Biochemist: The target is dynein light chain from rosids: MEKALKLIEKESQGQGQAMQIFQNQQQREPQDQIKLAATAITLNVRLRSSDMPAHMQNHALHYTRSLIDSPLQPPPNPKTRPNPTHLARALKKEFDSVYGPAWHCVVGTSFGSFVTHSAGGFVYFSVDSLSVLLFKTEVQLVPEPQPPQEAKPSTLSLC

The starting minibinder is: MYVVEVRLAYPDGSELVVRLPVSRDVAEDLPRLRAWVRRQVREAAPPDVPFRVDRRFDEAAARRR

The two are predicted to dock like this:
């Protein structure tokens, strides 16, 4: 279950094959695509790349814009920029709560990244000067550790 | 199958491109294509979001290349 989407470029327009495959597999209705585009324009948010149902992308864009424009706890100095770590934590918590774990979020003005994500669980967008990467990985139950065939797993094997 | 590119404009003039599949009958009839696109946009977006139809693209012809 692994989809390594190159995250990058702001040319979602350029990846015609990737966009075609995404549109043919993920987007079944023109209304969903247009609604998402209209949301991005209305909120002045730049969608860069995604593999995610449109309603979840709308949720991410609206939630992020709302946090930036009306933070839950006003900063002590009104000129203080949004804290990227706070935004990332809030987005991760919101998506874990609504859609189930395990979501991960990175926010910053500039970063390189390359991630593996679950199908339908990836969006990369910009809001003002911030880039936001939000993606999901599969949650698997980890069996109780077996008696080490030698490695005491928790020890510093290493040693 | 045909794909139409619908371009919506940000306030700074840059564009967001949406690629929508459309039937041949609609794609080959420009007035009907524009009416169909306008309907989709009005049902999905605030009435003042600017948009235009940039081009239609025949996927079968592109694959023959």
């Amino acid at each position: 279950m692994e989809k390594a989407l190159k995250l990058i470029e702001k040319e979602s327009q350029g990846q015609g094959q990737a966009m075609q495959i995404f549109q043919n597999q993920q987007q079944r209705e023109p209304q969903d695509q247009i609604k998402l585009a209209a949301t991005a324009i209305t909120l002045n948010v730049r969608l860069r790349s995604s593999d995610m149902p449109a309603h979840m992308q709308n949720h991410a864009l609206h939630y992020t814009r709302s946090l930036i424009d009306s933070p839950l706890q006003p900063p002590p100095n009104p000129k203080t920029r949004p804290n990227p770590t706070h935004l990332a934590r809030a987005l991760k918590k919101e998506f874990d709560s609504v859609y189930g774990p395990a979501w991960h979020c990175v926010v910053g003005t500039s970063f390189g990244s390359f991630v593996t994500h679950s199908a339908g669980g990836f969006v990369y967008f910009s809001v003002d000067s911030l880039s936001v990467l939000l993606f999901k990985t599969e949650v698997q139950l980890v069996p109780e550790p077996q008696p080490p065939q030698e490695a005491k797993p928790s020890t510093l094997s290493l040693c | 199958m045909y794909v139409v590119e619908v371009r919506l404009a940000y306030p700074d003039g840059s564009e967001l491109v949406v690629r929508l599949p459309v039937s041949r009958d609609v794609a080959e009839d420009l007035p009907r294509l524009r009416a169909w696109v306008r309907r989709q946009v009005r049902e999905a977006a605030p009435p003042d979001v600017p948009f235009r139809v940039d081009r239609r693209f025949d996927e079968a012809a592109a694959r023959r290349r």

All structures and binding changes here are computed predictions, not measurements. Is A9Q with Y10D deleterious to binding?

Structural biologist: Yes, it is predicted to be severely deleterious. Binder Tyr10 lies against target Ile41, Asn44, Val45 and Arg46 and hydrogen-bonds to the Val45 backbone, while binder Ala9 only grazes Ile41. The candidate cannot be placed reliably. Trading the ring for a short, charged side chain is the likelier cause, though the changes are not separated.

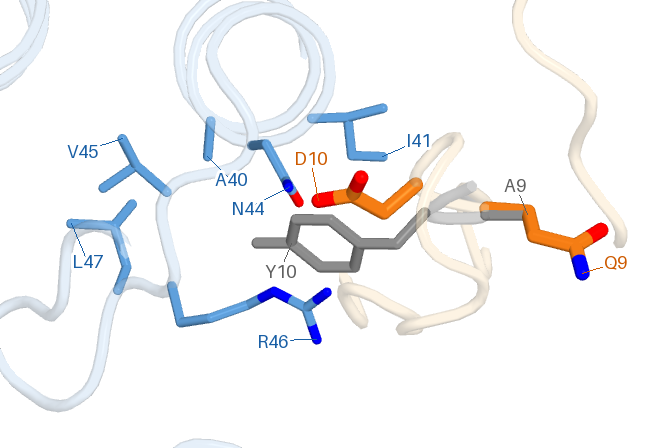
Y10D and A9Q on the earlier pose near target Ile41, Val45 and Arg46, with old side chains gray, new ones orange and target residues blue. The close-ups each come from a single predicted structure, whose polar contacts are dashed; the text counts only contacts that most of the models share.

Biochemist: Does the V49I, R65Q candidate bind more tightly than the start?

Structural biologist: Yes, it is predicted to bind more tightly and becomes the working design. In a binder loop, Val49 only brushes target Ile41 and Thr42, whereas Ile49 rests against target Ala38 and Ile41. Binder position 65 makes no lasting contact either way, so the gain probably comes from isoleucine's extra carbon reaching this nonpolar patch.

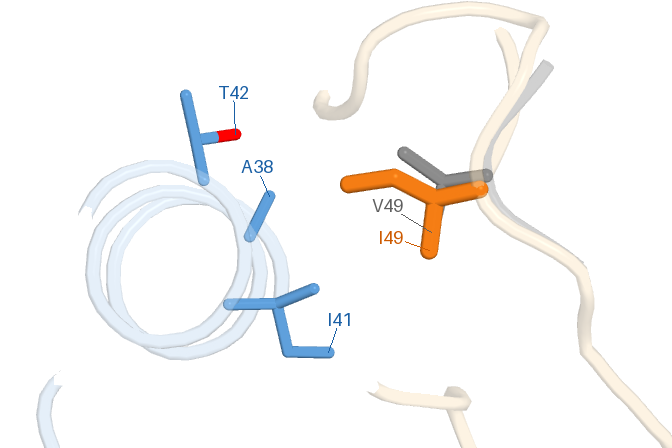
V49I on the new pose, beside target Ala38, Ile41 and Thr42.

Biochemist: Is binding enhanced by D12M with R56K?

Structural biologist: No, predicted binding is diminished. Binder Asp12 forms a salt bridge with target Arg46, which uncharged methionine cannot replace. Binder position 56 stays off the interface. The pose shifts and binder Val18 gains target Ile34, apparently too little compensation.

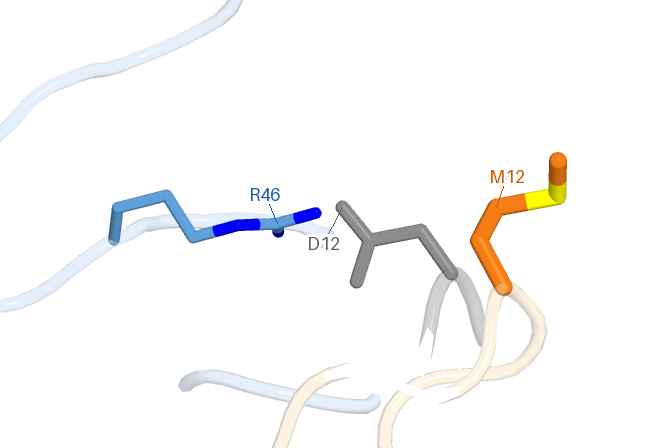
D12M beside target Arg46.

Biochemist: Does E15D with V18G bind less well than the working design?

Structural biologist: Yes, less well in the model. Val18, on the binder's second strand, leans on target Gln33; glycine merely skims target Phe22 in a different pose. Binder position 15 has no stable contact either way. Glycine may both remove packing and loosen the strand.

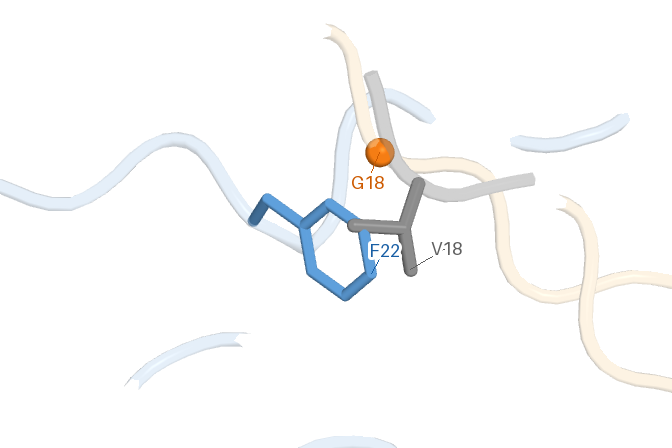
V18G on the new pose, with target Phe22.

Biochemist: Tell me whether A9L with R56V gains or loses affinity.

Structural biologist: Neither; predicted affinity is about the same, so the working design stays. Although the pose shifts, binder position 9 still only grazes target Ile41, and binder position 56 remains unengaged.

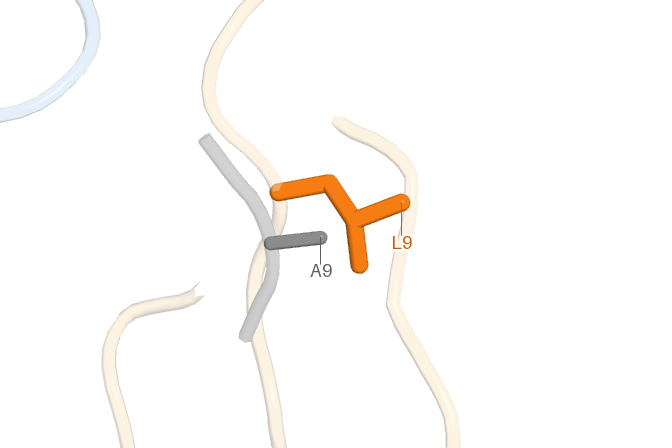
A9L, with no target residue close enough to draw.

Biochemist: Is R55P with R56V deleterious?

Structural biologist: No, it is predicted to be neutral, and is not kept. Neither these arginines on the binder's third strand nor their replacements hold steadily to the target.

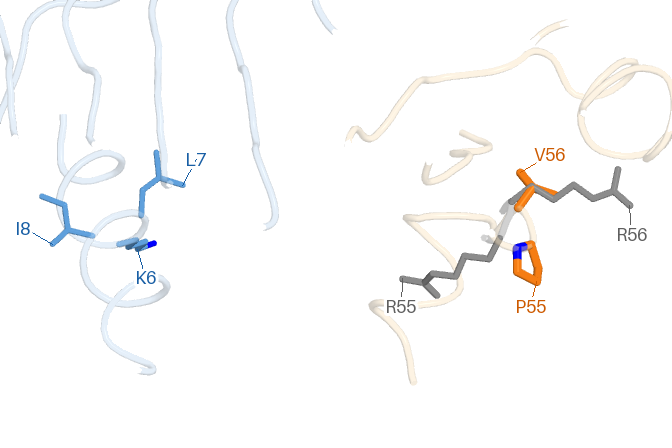
R55P and R56V with target Lys6, Leu7 and Ile8.

Biochemist: Does L16Q with E43Q bind more tightly than the working design?

Structural biologist: Yes, tighter binding is predicted, and both changes carry forward. Binder Leu16 touches target Ala37. In a shifted pose, Gln16 also reaches target Ile41 and Leu47 and hydrogen-bonds to the Leu47 backbone, which leucine's side chain cannot do. Binder position 43 bonds to target Gln31 before and after, making Gln16 the likelier contributor.

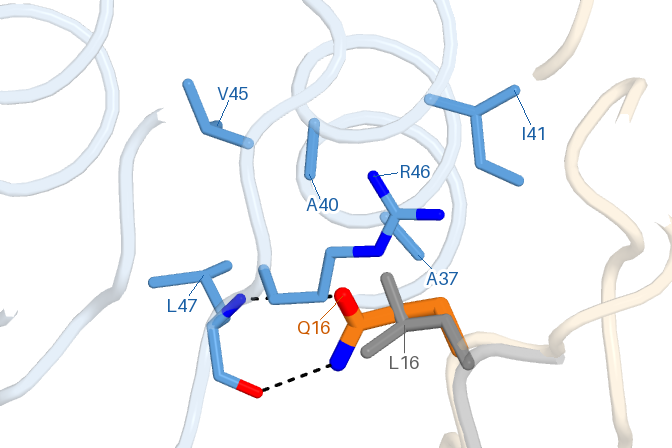
L16Q on the new pose, near target Ala37, Ile41 and Leu47.

Biochemist: Is binding enhanced by Q16L with A44G?

Structural biologist: No, modelled binding is diminished. Binder Leu16 keeps target Ala37 and Ile41 but loses Leu47 and its hydrogen bond. Ala44, on the binder's second helix, nestles against target Gln31, Ile34 and Lys35; glycine instead makes a backbone hydrogen bond to target Thr39 in a different pose. Either loss could matter.

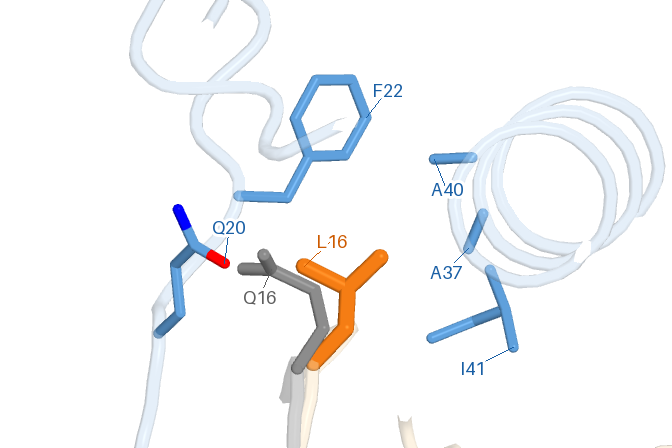
Q16L on the new pose, near target Phe22, Ala37 and Ile41.

Biochemist: Does Y10E with A44L bind less well?

Structural biologist: Yes, far less well by prediction, and no dependable pose emerges. Glutamate removes the binder ring that covers target Ala40, Ile41, Val45 and Arg46, while leucine may overcrowd the spot where binder Ala44 meets the target helix.

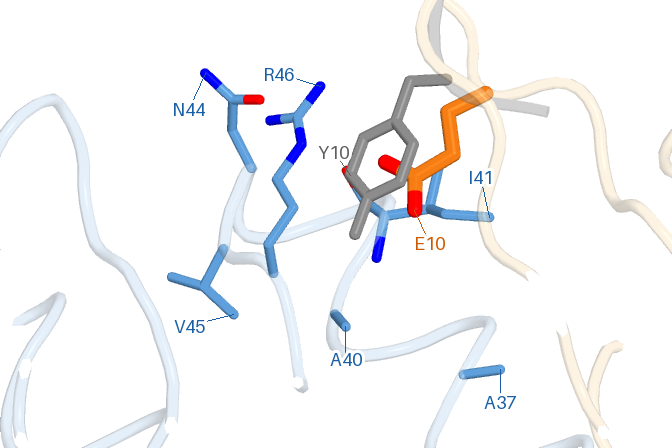
Y10E on the earlier pose, near target Ala40, Ile41, Val45 and Arg46.

Biochemist: Tell me whether P21E with Q43E gains or loses affinity.

Structural biologist: Neither; computed affinity is essentially unchanged, and the working design stands. Binder Glu43 trades the hydrogen bond with target Gln31 for a salt bridge with Lys35. Binder position 21, previously unengaged, bonds backbone to backbone with target Phe22. As the pose shifts, binder Val6 and Leu8 gain packing while Leu20, Val41 and Ala44 lose some, so the effects may cancel.

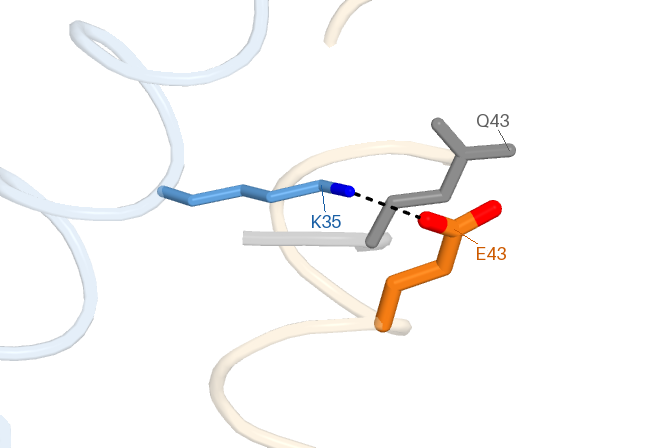
Q43E on the new pose, beside target Lys35.

Biochemist: Is A9I with I49S deleterious?

Structural biologist: Yes, severely so in the prediction, which finds no reliable placement. Binder Ala9 hardly meets the target, but Ile49 covers target Ala38 and Ile41. Small, polar serine probably suits that patch poorly.

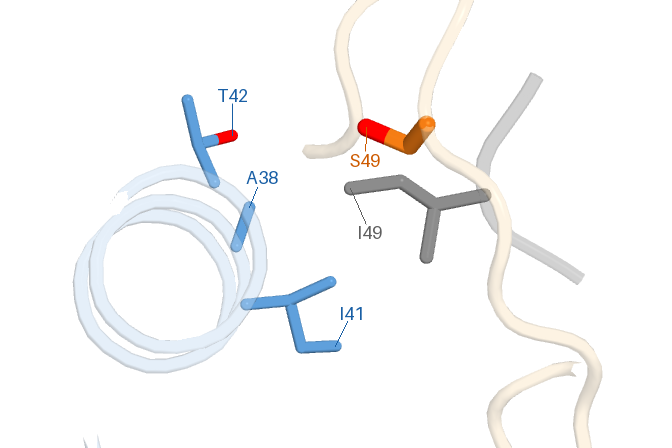
I49S on the earlier pose, with target Ala38, Ile41 and Thr42.

Biochemist: Does L8S with A9L bind more tightly?

Structural biologist: No; predicted binding is weaker. Leu8, on the binder's first strand, presses against target Ile41, which serine scarcely reaches. The shifted pose adds some contacts elsewhere but separates binder Gln16 from target Leu47. Since A9L is tolerated alongside R56V, L8S is the stronger suspect.

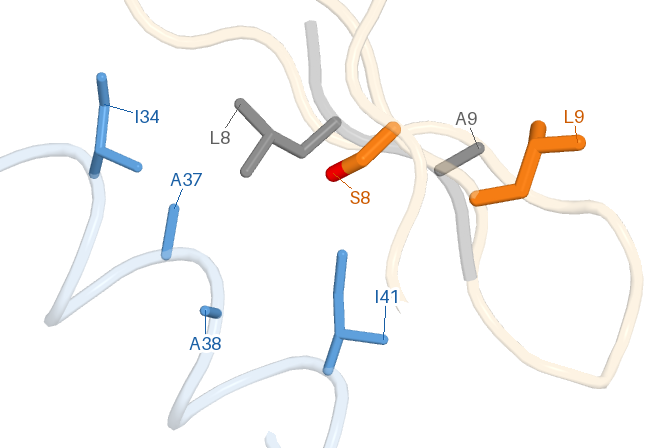
L8S and A9L with target Ile34, Ala37, Ala38 and Ile41.

Biochemist: Is binding enhanced by R32N with A45L?

Structural biologist: No, it is predicted to diminish. Binder Ala45 only brushes target Ile34 and Ala38, whereas Leu45 settles against Ala38 and Thr42, and binder Asn32 newly meets target Met19. The pose shifts, with packing gained and lost elsewhere. The contacts do not clearly explain the decline.

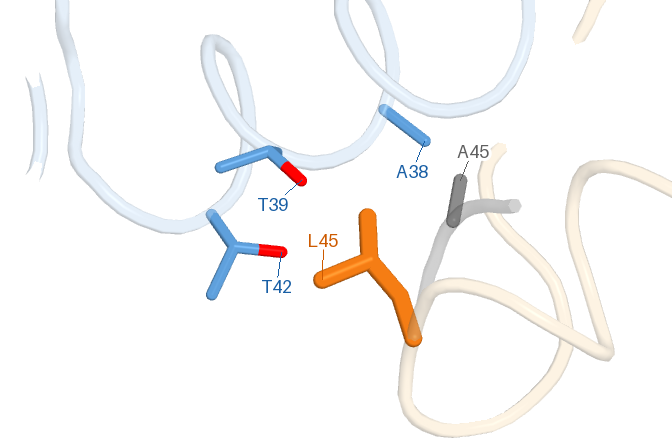
A45L on the new pose, with target Ala38, Thr39 and Thr42.

Biochemist: Does V18A with I49P bind less well?

Structural biologist: Yes, far less well in the model, and the pose differs. Binder Ala18 still meets target Gln33, while binder Pro49 retains target Ile41 but loses Ala38. Both side chains are smaller, and proline may also reshape the loop.

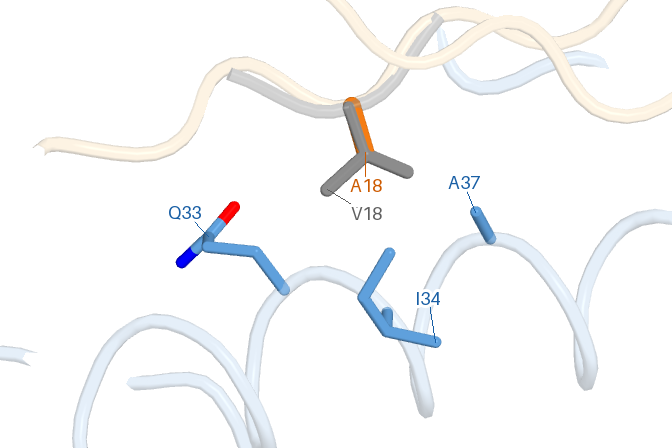
V18A on the new pose, with target Gln33, Ile34 and Ala37.

Biochemist: Tell me whether Y10F with I49N gains or loses affinity.

Structural biologist: It loses a great deal of predicted affinity and has no trustworthy pose. Binder Phe10 keeps the ring but lacks the hydroxyl that presumably bonds to target Val45, while binder Asn49 offers a polar amide to a nonpolar patch. Their shares of the loss cannot be separated.

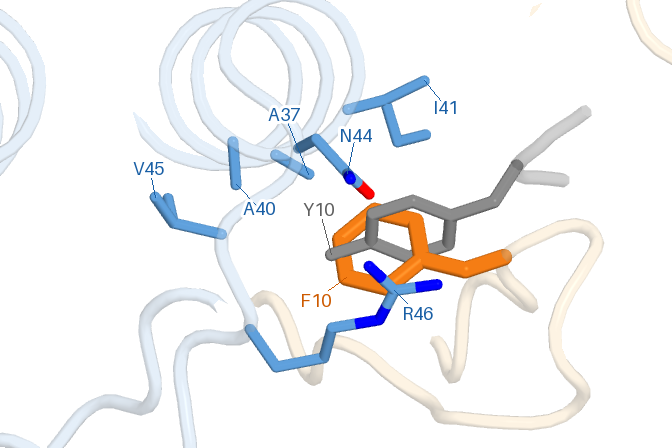
Y10F on the earlier pose, near target Ala40, Ile41, Val45 and Arg46.

Biochemist: Is V41Y with A44N deleterious?

Structural biologist: Yes, the expected loss is large. Binder Val41 and Ala44 both sit against target Ile34; Tyr41 hardly touches it, and Asn44 keeps only target Gln31 and Lys35. In the shifted pose, binder Leu8 gains packing but Gln43 loses its hydrogen bond. Larger residues seem to fit poorly on this helix face.

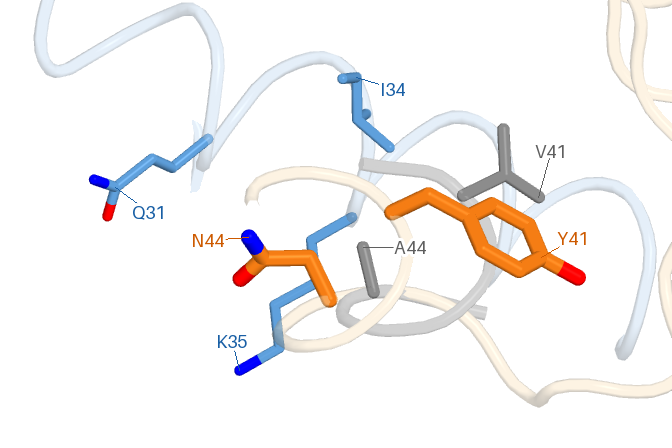
V41Y and A44N with target Gln31, Ile34 and Lys35.

Biochemist: Which design comes out best?

Structural biologist: The one carrying V49I, R65Q, L16Q and E43Q, predicted to bind far better than the start, with a confidently modelled interface: MYVVEVRLAYPDGSEQVVRLPVSRDVAEDLPRLRAWVRRQVRQAAPPDIPFRVDRRFDEAAARRQ

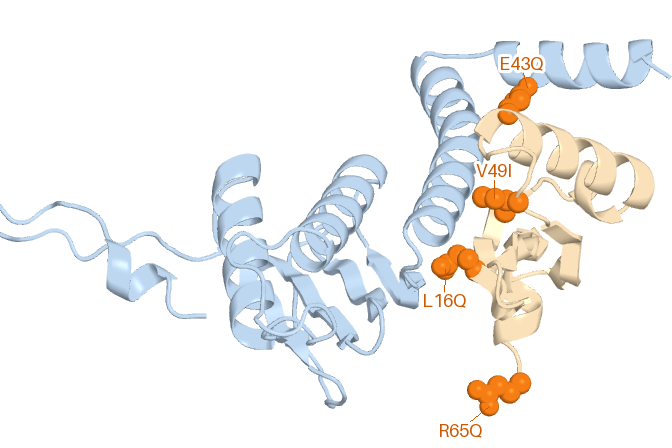
The final complex, with the target pale blue, the binder pale orange and side chains that differ from the start as orange spheres.

Biochemist: What does this target want from a binder?

Structural biologist: The predictions favor nonpolar cover along the target helix. Binder Leu8, Tyr10 and Ile49 gather around target Ile41, binder Leu20, Val41 and Ala44 around target Ile34, and binder Val18 and Trp36 meet target Gln33 and Pro30, respectively.

They also favor polar partners at both ends. Binder Tyr10 and Gln16 bond to the target backbone at Val45 and Leu47, binder Asp12 and Ser14 engage target Arg46, and binder Gln40 and Gln43 engage target Gln31.

Because the changes come in pairs, individual preferences are inferences. Binder positions 9, 55 and 56 appear tolerant of some substitutions. The predictions argue against acidic residues at binder position 10, losing the charge at 12, shrinking 8 or 18, polar residues or proline at 49, extra bulk at 41 and 44, and glycine at 44.